The binder covered a mostly helical surface toward the C-terminal end of a pentatricopeptide repeat-containing protein from asterids. There, leucines and valines lay among acidic side chains, beside a loop rich in charged residues. Nothing here was measured: all structures and binding outcomes were computational predictions.

Target sequence: MPDVKAYTVMMNGLCQQGLLDEAKELLVKMEENRCIPNDFTYNTIVKGFLKRERYREATTLLDEMLARGFTADATTSEIVVDLLLAKSQDPAQLEMIKRILPTRKDGKENLE

Starting minibinder, 79 residues: QMKKVFKKFEKLYEKVKGDKSPAGFIFHLIFNSMKPKAKEDSEKARKKLIKALKVLKFLFKDNKEIKKALEDLIEELKQ

Co-folded model of the target and the binder:
């Protein structure tokens, strides 16, 4: 039975081969098998999608990561920041900027 | 001087550190990525920090205190 580390290693291998859809399916399978993704898991797959310029999907994964209370590591942070700082007209990059705008008013508390 | 500005940037980050919004998360990402570069007193590192501070200024445009602090840091780096 794979543990979190084993799943994350396999996921990293898929990302390095450009098999990003397979990596995403593995993330889903991981939870179905009661193996809870952690900070390292999400940092691995987010980096994989960012490096392959799959920005919309990377943004979705980053949102999932944030929603679960996880944080980006130093290398993930650098990749995201470099993309934010680029002067590209890439719509996925513009969408990422829009998603981080502080005008959201959905401050619902989980305990209620 | 990158070191002086980064110390001020770090103090500003401490005020924002508990901000759970997407803007606060991006501030965290930018701080973490710039921290190792603060030791490089280079033109490339300075320009990158200025760009990063401008992104943060945009993200915090509705927070007068944070926006002003970011503007001051940008001006200090341009000197």
């Amino acid at each position: 039975m794979p543990d979190v580390k084993a799943y994350t290693v396999m996921m990293n291998g898929l990302c390095q081969q450009g098999l990003l859809d397979e990596a995403k399916e593995l993330l889903v399978k991981m939870e179905e098998n009661r193996c809870i993704p952690n900070d390292f898991t999400y940092n691995t797959i987010v980096k994989g999608f960012l490096k392959r310029e799959r920005y919309r999907e990377a943004t979705t994964l980053l949102d999932e990561m944030l929603a679960r209370g996880f944080t980006a590591d130093a290398t993930t942070s650098e990749i995201v920041v470099d993309l934010l700082l680029a002067k590209s007209q890439d719509p996925a990059q513009l969408e990422m900027i829009k998603r981080i705008l502080p005008t959201r008013k959905d401050g619902k508390e989980n305990l209620e | 001087q990158m070191k002086k500005v980064f110390k001020k940037f770090e103090k500003l980050y401490e005020k924002v550190k508990g901000d759970k919004s997407p803007a606060g998360f991006i501030f965290h990402l930018i701080f973490n990525s710039m921290k190792p570069k603060a030791k490089e007193d280079s033109e490339k590192a300075r320009k990158k920090l200025i760009k990063a501070l401008k992104v943060l200024k945009f993200l915090f445009k509705d927070n007068k205190e944070i926006k002003k602090a970011l503007e001051d840091l940008i001006e200090e780096l341009k000197q």

The target's helices supplied nonpolar residues such as L66, V80, V81, L84, L85 and L94, along with the acidic E78, D82 and E95, while the loop included L101 through E109. Each trial mutated the best design so far, called the reference, and was compared with it.

## Trial 1: K37H

Following K37H, the complex with the target was predicted to be about equally stable. The mutation replaced a long, positive side chain in the binder's helix 2 with a shorter, mostly neutral ring. Neither version could be placed reliably on the target, so there were no contacts to compare. The starting design remained the reference.

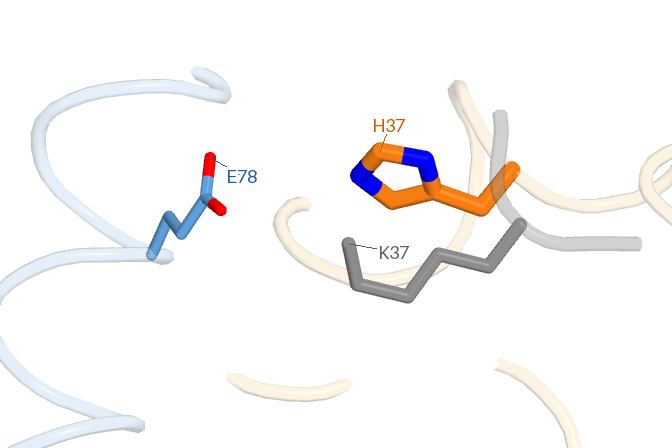
K37H near target E78, with the old side chain in gray, the new one in orange and the target residue in blue. Only one of the repeated predictions is pictured each time, with dashes for its possible hydrogen bonds; the text goes by what most predictions agree on, which may be fewer bonds.

## Trial 2: I26Q

Owing to I26Q, the modelled complex weakened. A branched hydrocarbon in helix 2 became a polar amide, which may have removed useful nonpolar surface. With the docking uncertain both before and after, no contact could support that inference. I26 was kept.

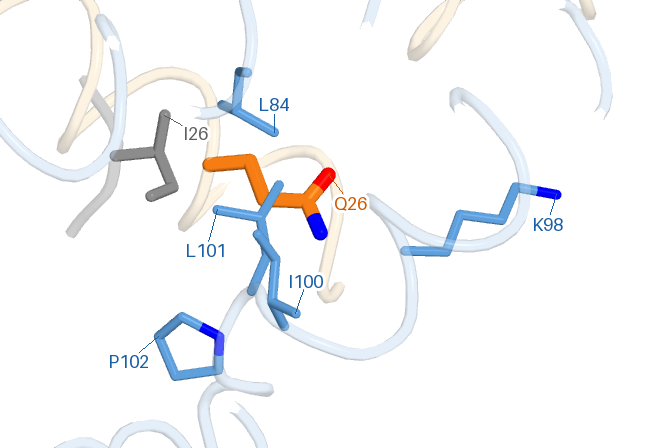
I26Q with target L84, K98, I100, L101 and P102.

## Trial 3: P22E and L29R

The predicted consequence of P22E and L29R was weakened binding. Both put charges in place of nonpolar residues in helix 2. The binder still had no dependable position on the target, and the two effects could not be separated. Neither mutation was retained.

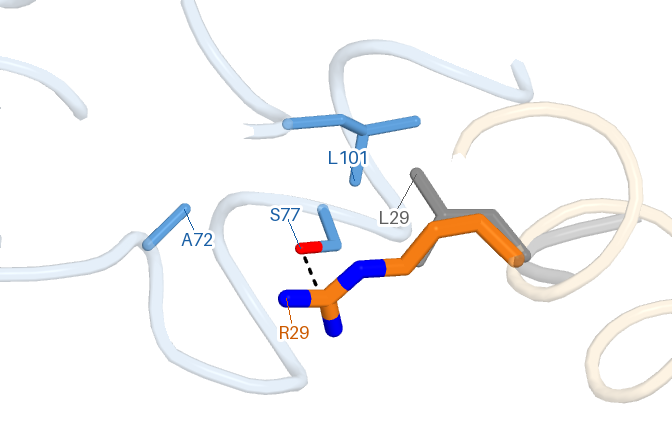
L29R with target A72, S77 and L101, the old binder laid onto the new pose.

## Trial 4: S21T, P22S, H28E and S33A

Modeling suggested that, upon S21T, P22S, H28E and S33A, the binder gained affinity for the target. It also settled into a well-defined position. In helix 2, S22 rested against target L101 and P102, and A33 fitted against target S77, E78 and V81. The loop residue T21 only grazed target P102, as E28 did target T71.

Alanine favors helices and is less polar than serine, which may have suited its spot, but no mutation could be credited alone. All four entered the new reference.

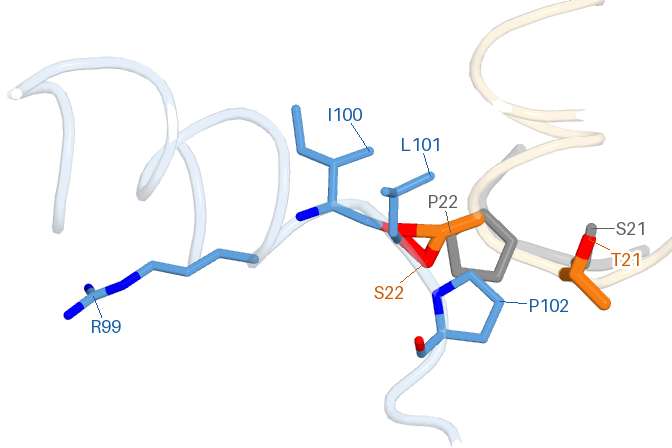
P22S and S21T with target R99, I100, L101 and P102.

## Trial 5: S22I, F25R, K51M and L59I

What S22I, F25R, K51M and L59I produced was far weaker predicted binding. In the reference, helix 2 had set S22 against target L101 and P102, and F25 against target L62 and L66. In helix 3, K51 had lain on target L85, and L59 had brushed target L101.

The variant could not be docked reliably and was dropped. Putting arginine's charge beside leucines was one plausible cause among several.

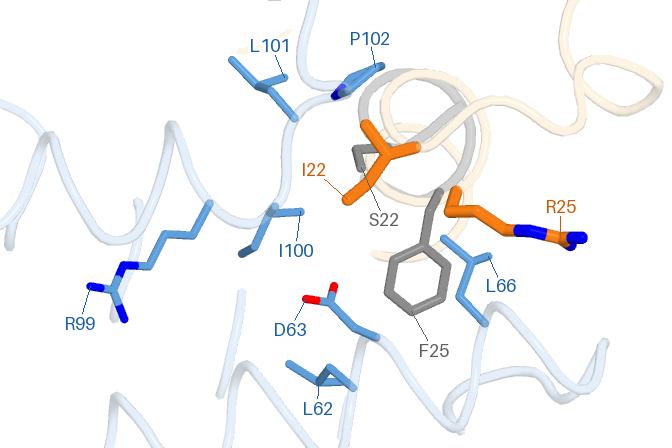
F25R and S22I, laid onto the earlier design's pose, with target L62, D63, L66 and R99 through P102.

## Trial 6: A23M

By the model's reckoning, the A23M variant was a weaker binder than the reference. A23, in helix 2, had made only glancing contact with target P102, and with methionine the binder's placement became uncertain. The longer side chain may have been hard to accommodate near the target's loop. Alanine stayed.

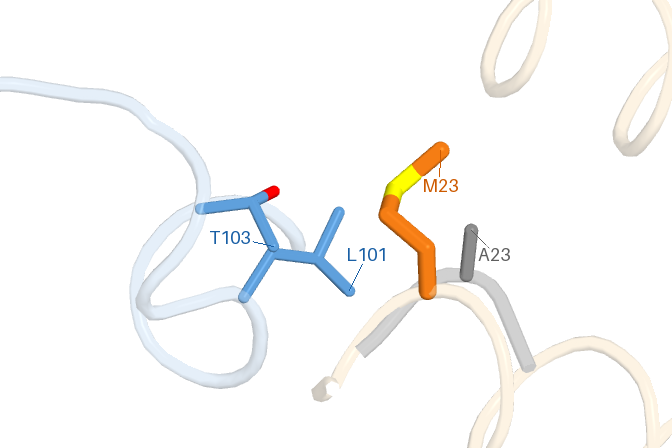
A23M with target L101 and T103.

## Trial 7: F58Y

Following F58Y, the complex was computed to be more stable. F58, in helix 3, had made no consistent contact with the target. Tyrosine lay against target P91 and L94 and hydrogen-bonded to target E95, while binder K37 gained contact with target E78.

A ring with a polar tip appeared to suit this nonpolar patch with its acidic edge. Y58 was carried forward.

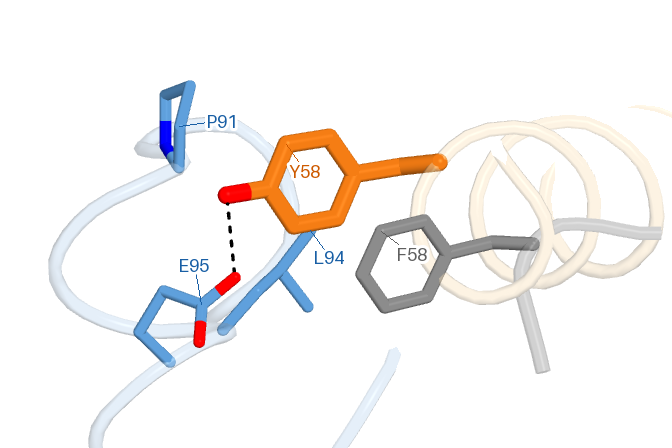
F58Y with target P91, L94 and E95.

## Trial 8: G18D and K20G

Owing to G18D and K20G, the predicted complex strengthened. Both lay in a binder loop, where position 18 made no lasting target contact before or after. K20 had shared a backbone-to-backbone hydrogen bond with target R104, whereas G20 merely skimmed target T103, R104 and K105. Elsewhere, binder P36 came to rest on target A74.

The local contacts did not explain the gain, although moving the glycine may have changed how the loop could bend. Both mutations joined the reference.

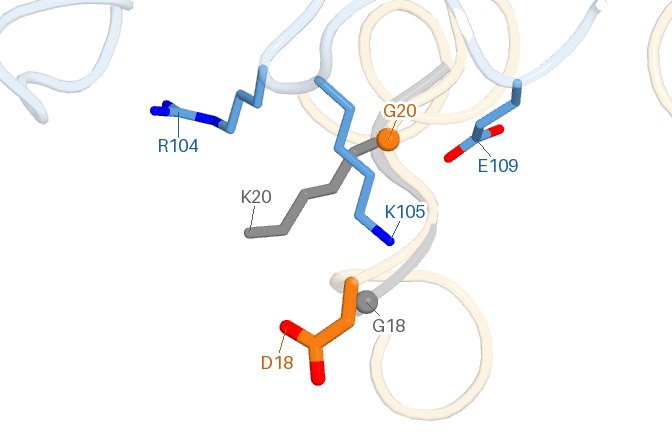
K20G and G18D with target R104, K105 and E109.

## Trial 9: I30V

The expected consequence of I30V was essentially preserved binding. I30, in helix 2, had pressed against target V81, which the shorter valine scarcely reached. Binder I26 gained contact with target L84, while binder V55 and L59 lost theirs with target L84 and K98, respectively. The interface seemed to absorb the rearrangement without benefit, and the reference kept I30.

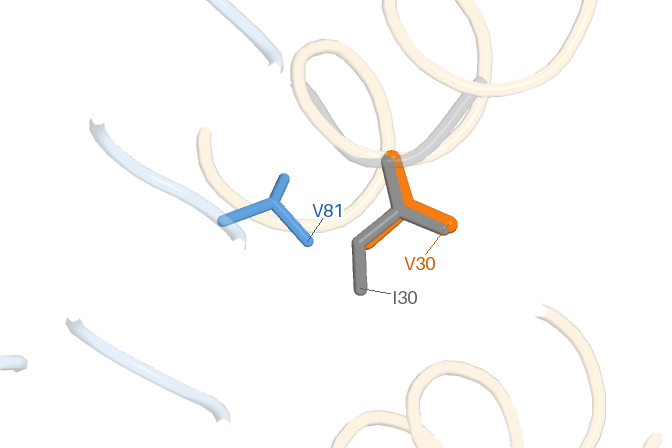
I30V with target V81.

## Trial 10: A33Q

Modeling suggested that, upon A33Q, the binder lost a great deal of affinity. The methyl group of A33 had nestled against target S77 and E78, and with glutamine no reliable arrangement emerged. Helix 2 probably approached the target too closely here to admit a long, polar side chain. The mutation was discarded.

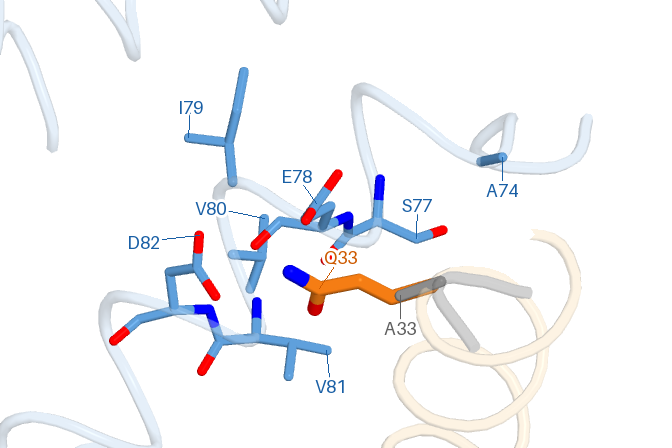
A33Q, laid onto the earlier design's pose, with target A74 and S77 through D82.

## Trial 11: K64P

What K64P produced in the model was practically unaltered binding. Neither lysine nor proline at this helix 4 position engaged the target steadily. Binder K61 gained a salt bridge to target E95, without an overall advantage. Proline often disrupts helices but appeared tolerable here. The reference was unchanged.

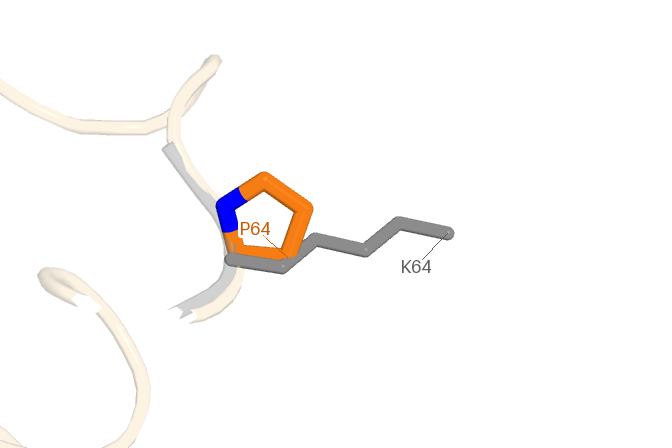
K64P, with no target residue close enough to be drawn.

## Trial 12: D18Y

By the model's reckoning, the D18Y variant was a stronger binder than the reference. Aspartate had found no steady partner, whereas tyrosine reached from the binder's loop to target G107. Glycine leaves its backbone accessible, plausibly offering a surface for a flat ring.

Binder S22 also gained a hydrogen bond to the backbone of target L101, and K61 a salt bridge to target E95, while L59 left target K98. Part of the benefit may therefore have been indirect. Y18 was adopted.

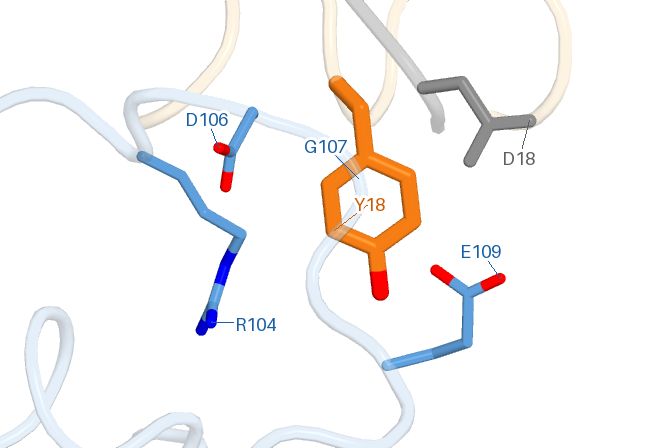
D18Y with target R104, D106, G107 and E109.

## Trial 13: A33K

Following A33K, the complex was predicted to be far less stable. Alanine had fitted against target S77, E78 and V81, but the lysine variant had no dependable placement. Although lysine might have paired with target E78, it fared as glutamine had, suggesting that space mattered more than charge at this point on helix 2. A33 remained.

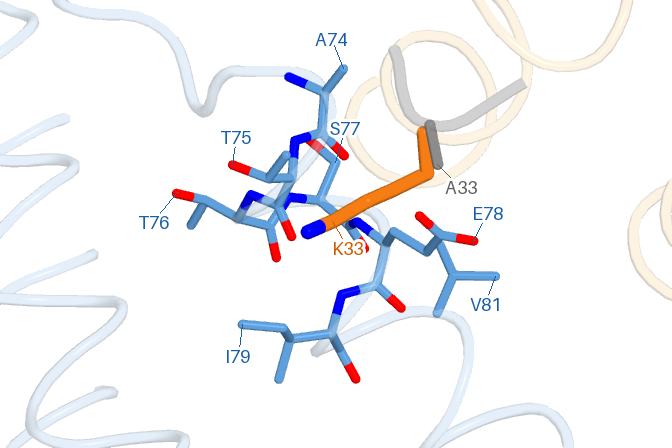
A33K, laid onto the earlier design's pose, with target A74 through I79 and V81.

## Trial 14: A52M and Y58K

Owing to A52M and Y58K, both in helix 3, the computed complex weakened. A52 had just reached target L85, while M52 leaned on target V81. K58 kept contact with target L94 and hydrogen-bonded to the backbone of target S88, but gave up tyrosine's interactions with target P91 and E95.

Binder L59 gained contact with target L94 and K98. However, binder K48 and K51 stopped packing against target L85, and S22 lost its hydrogen bond to target L101. The new contacts apparently did not repay these losses, and neither mutation was kept.

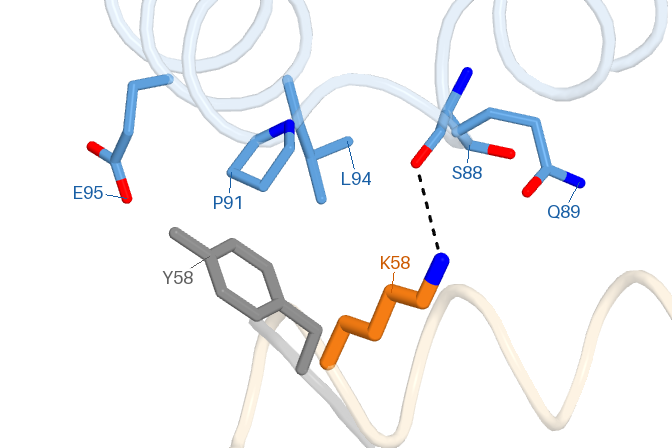
Y58K with target S88, Q89, P91, L94 and E95.

## Trial 15: S22A and F25L

The predicted consequence of S22A and F25L was greatly weakened binding. In helix 2, A22 still touched target K98 but lacked serine's hydrogen bonds to the backbone of target K98 and L101. L25 met target L66 and P102, as phenylalanine had, and binder L59 gained contact with target K98.

The missing hydroxyl was the most visible explanation, though leucine may also have filled its space less well. The reference retained S22 and F25.

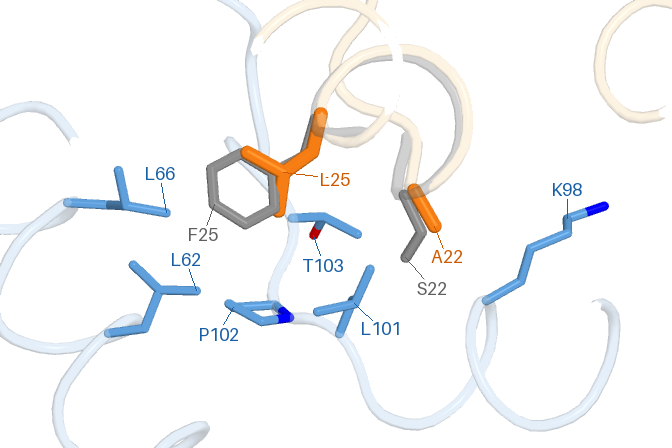
F25L and S22A with target L62, L66, K98, L101, P102 and T103.

## Trial 16: Y18R, A23L, V55E and Y58H

Modeling suggested that, upon Y18R, A23L, V55E and Y58H, the binder lost much of its affinity. R18 no longer engaged target G107, and H58 lost tyrosine's hold on target P91, L94 and E95. L23 grazed target P102, where alanine had lacked a steady contact. E55 kept valine's contact with target L84, added target L85 and formed a salt bridge to target K87.

The binder also shifted, and S22 lost its packing and hydrogen bonds with the target. The new salt bridge evidently could not offset the combined disruption, and the set was discarded.

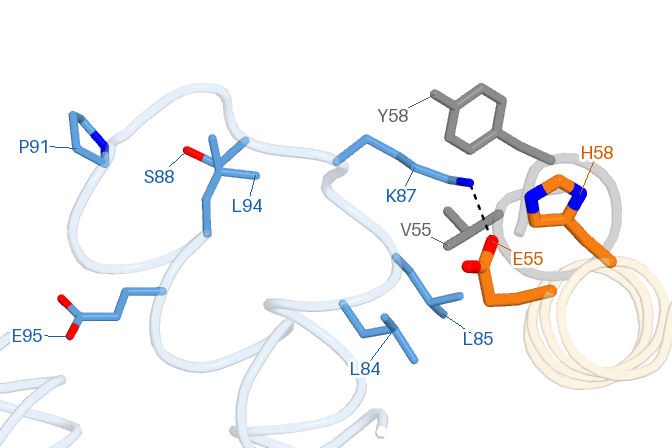
V55E and Y58H with target L84, L85, K87, S88, P91, L94 and E95.

## Trial 17: Y58W

What Y58W produced was roughly unaltered predicted binding. Tryptophan covered target P91, L94 and E95 as tyrosine had, but without the hydrogen bond. Binder K61 lost its salt bridge to target E95, while L59 gained contact with target K98.

The hydrogen bond thus seemed dispensable when a larger ring occupied this helix 3 position. With no clear gain, Y58 stayed.

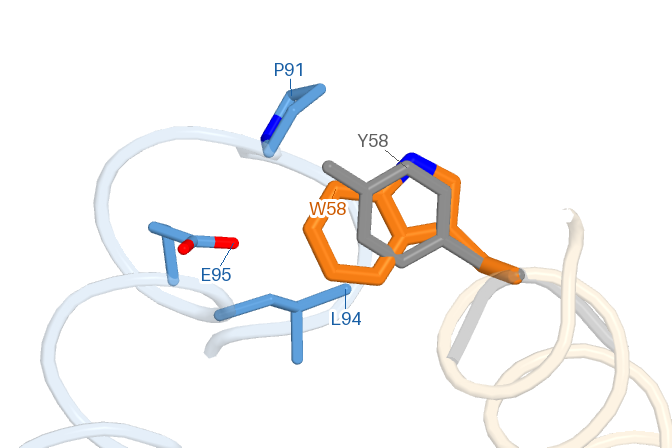
Y58W with target P91, L94 and E95.

## Trial 18: L29E

By the model's reckoning, the L29E variant was a far weaker binder than the reference. L29, in helix 2, had sat against target S77 and V80, and glutamate left the docking unresolved. Burying a charge there was probably costly, a reading consistent with the earlier variant carrying L29R alongside P22E. Leucine was retained.

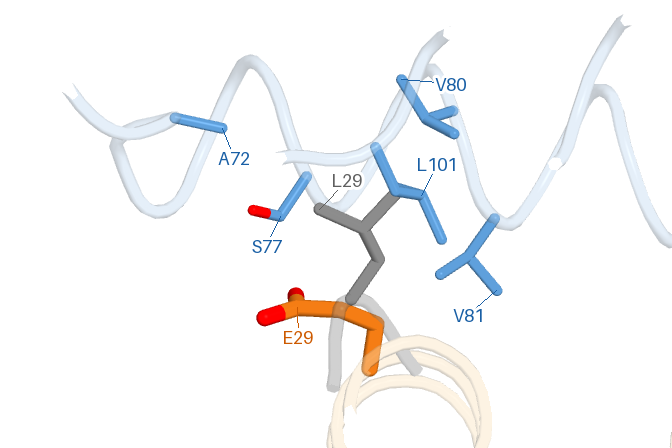
L29E with target A72, S77, V80, V81 and L101.

## The final design

The best design was the reference established in trial 12, predicted to bind far better than the starting minibinder. Relative to the start, it carried G18Y, K20G, S21T, P22S, H28E, S33A and F58Y.

Final sequence: QMKKVFKKFEKLYEKVKYDGTSAGFIFELIFNAMKPKAKEDSEKARKKLIKALKVLKYLFKDNKEIKKALEDLIEELKQ

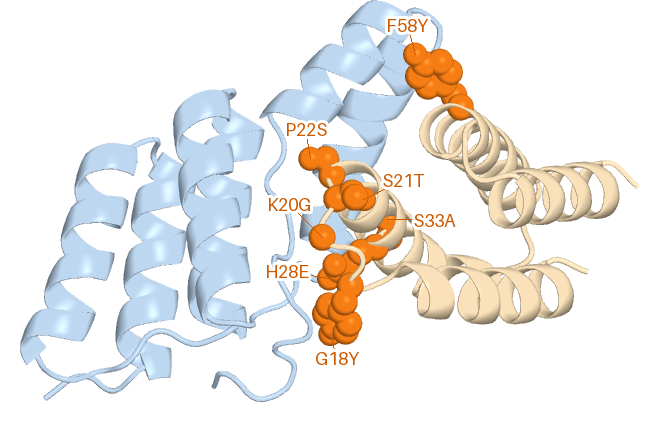
The whole final complex, with the target in pale blue, the binder in pale orange and the side chains that differ from the start as orange spheres.

## What the predictions favored

The predictions favored a close, largely nonpolar fit along the binder's helix 2. Small A33 sat against target S77, E78 and V81, and L29 against target S77 and V80. Around them, F25 met target L66 and P102, I26 met target L101, I30 met target V81 and P36 met target A74. Valine was also tolerated at position 30. Among the polar residues, S22 hydrogen-bonded to the target backbone at K98 and L101, and N32 did so at target A72.

Aromatic side chains were favored at two further binder positions: tyrosine at 18, against target G107, and tyrosine or tryptophan at 58, over target P91, L94 and E95. Helix 3 also covered target L84 with V55, and target L85 with K48 and K51. Salt bridges linked binder E28 to target R104, K37 to target E78, K48 to target E78 and D82, and K61 to target E95, although their individual worth was not established.

The predictions argued most clearly against long side chains at binder position 33 and a negative charge at 29, and also against glutamine at 26 and methionine at 23. Variants that gave up the hydroxyl at 22, the ring at 25 or the large aromatic at 58 fared poorly too, though those changes always came with others.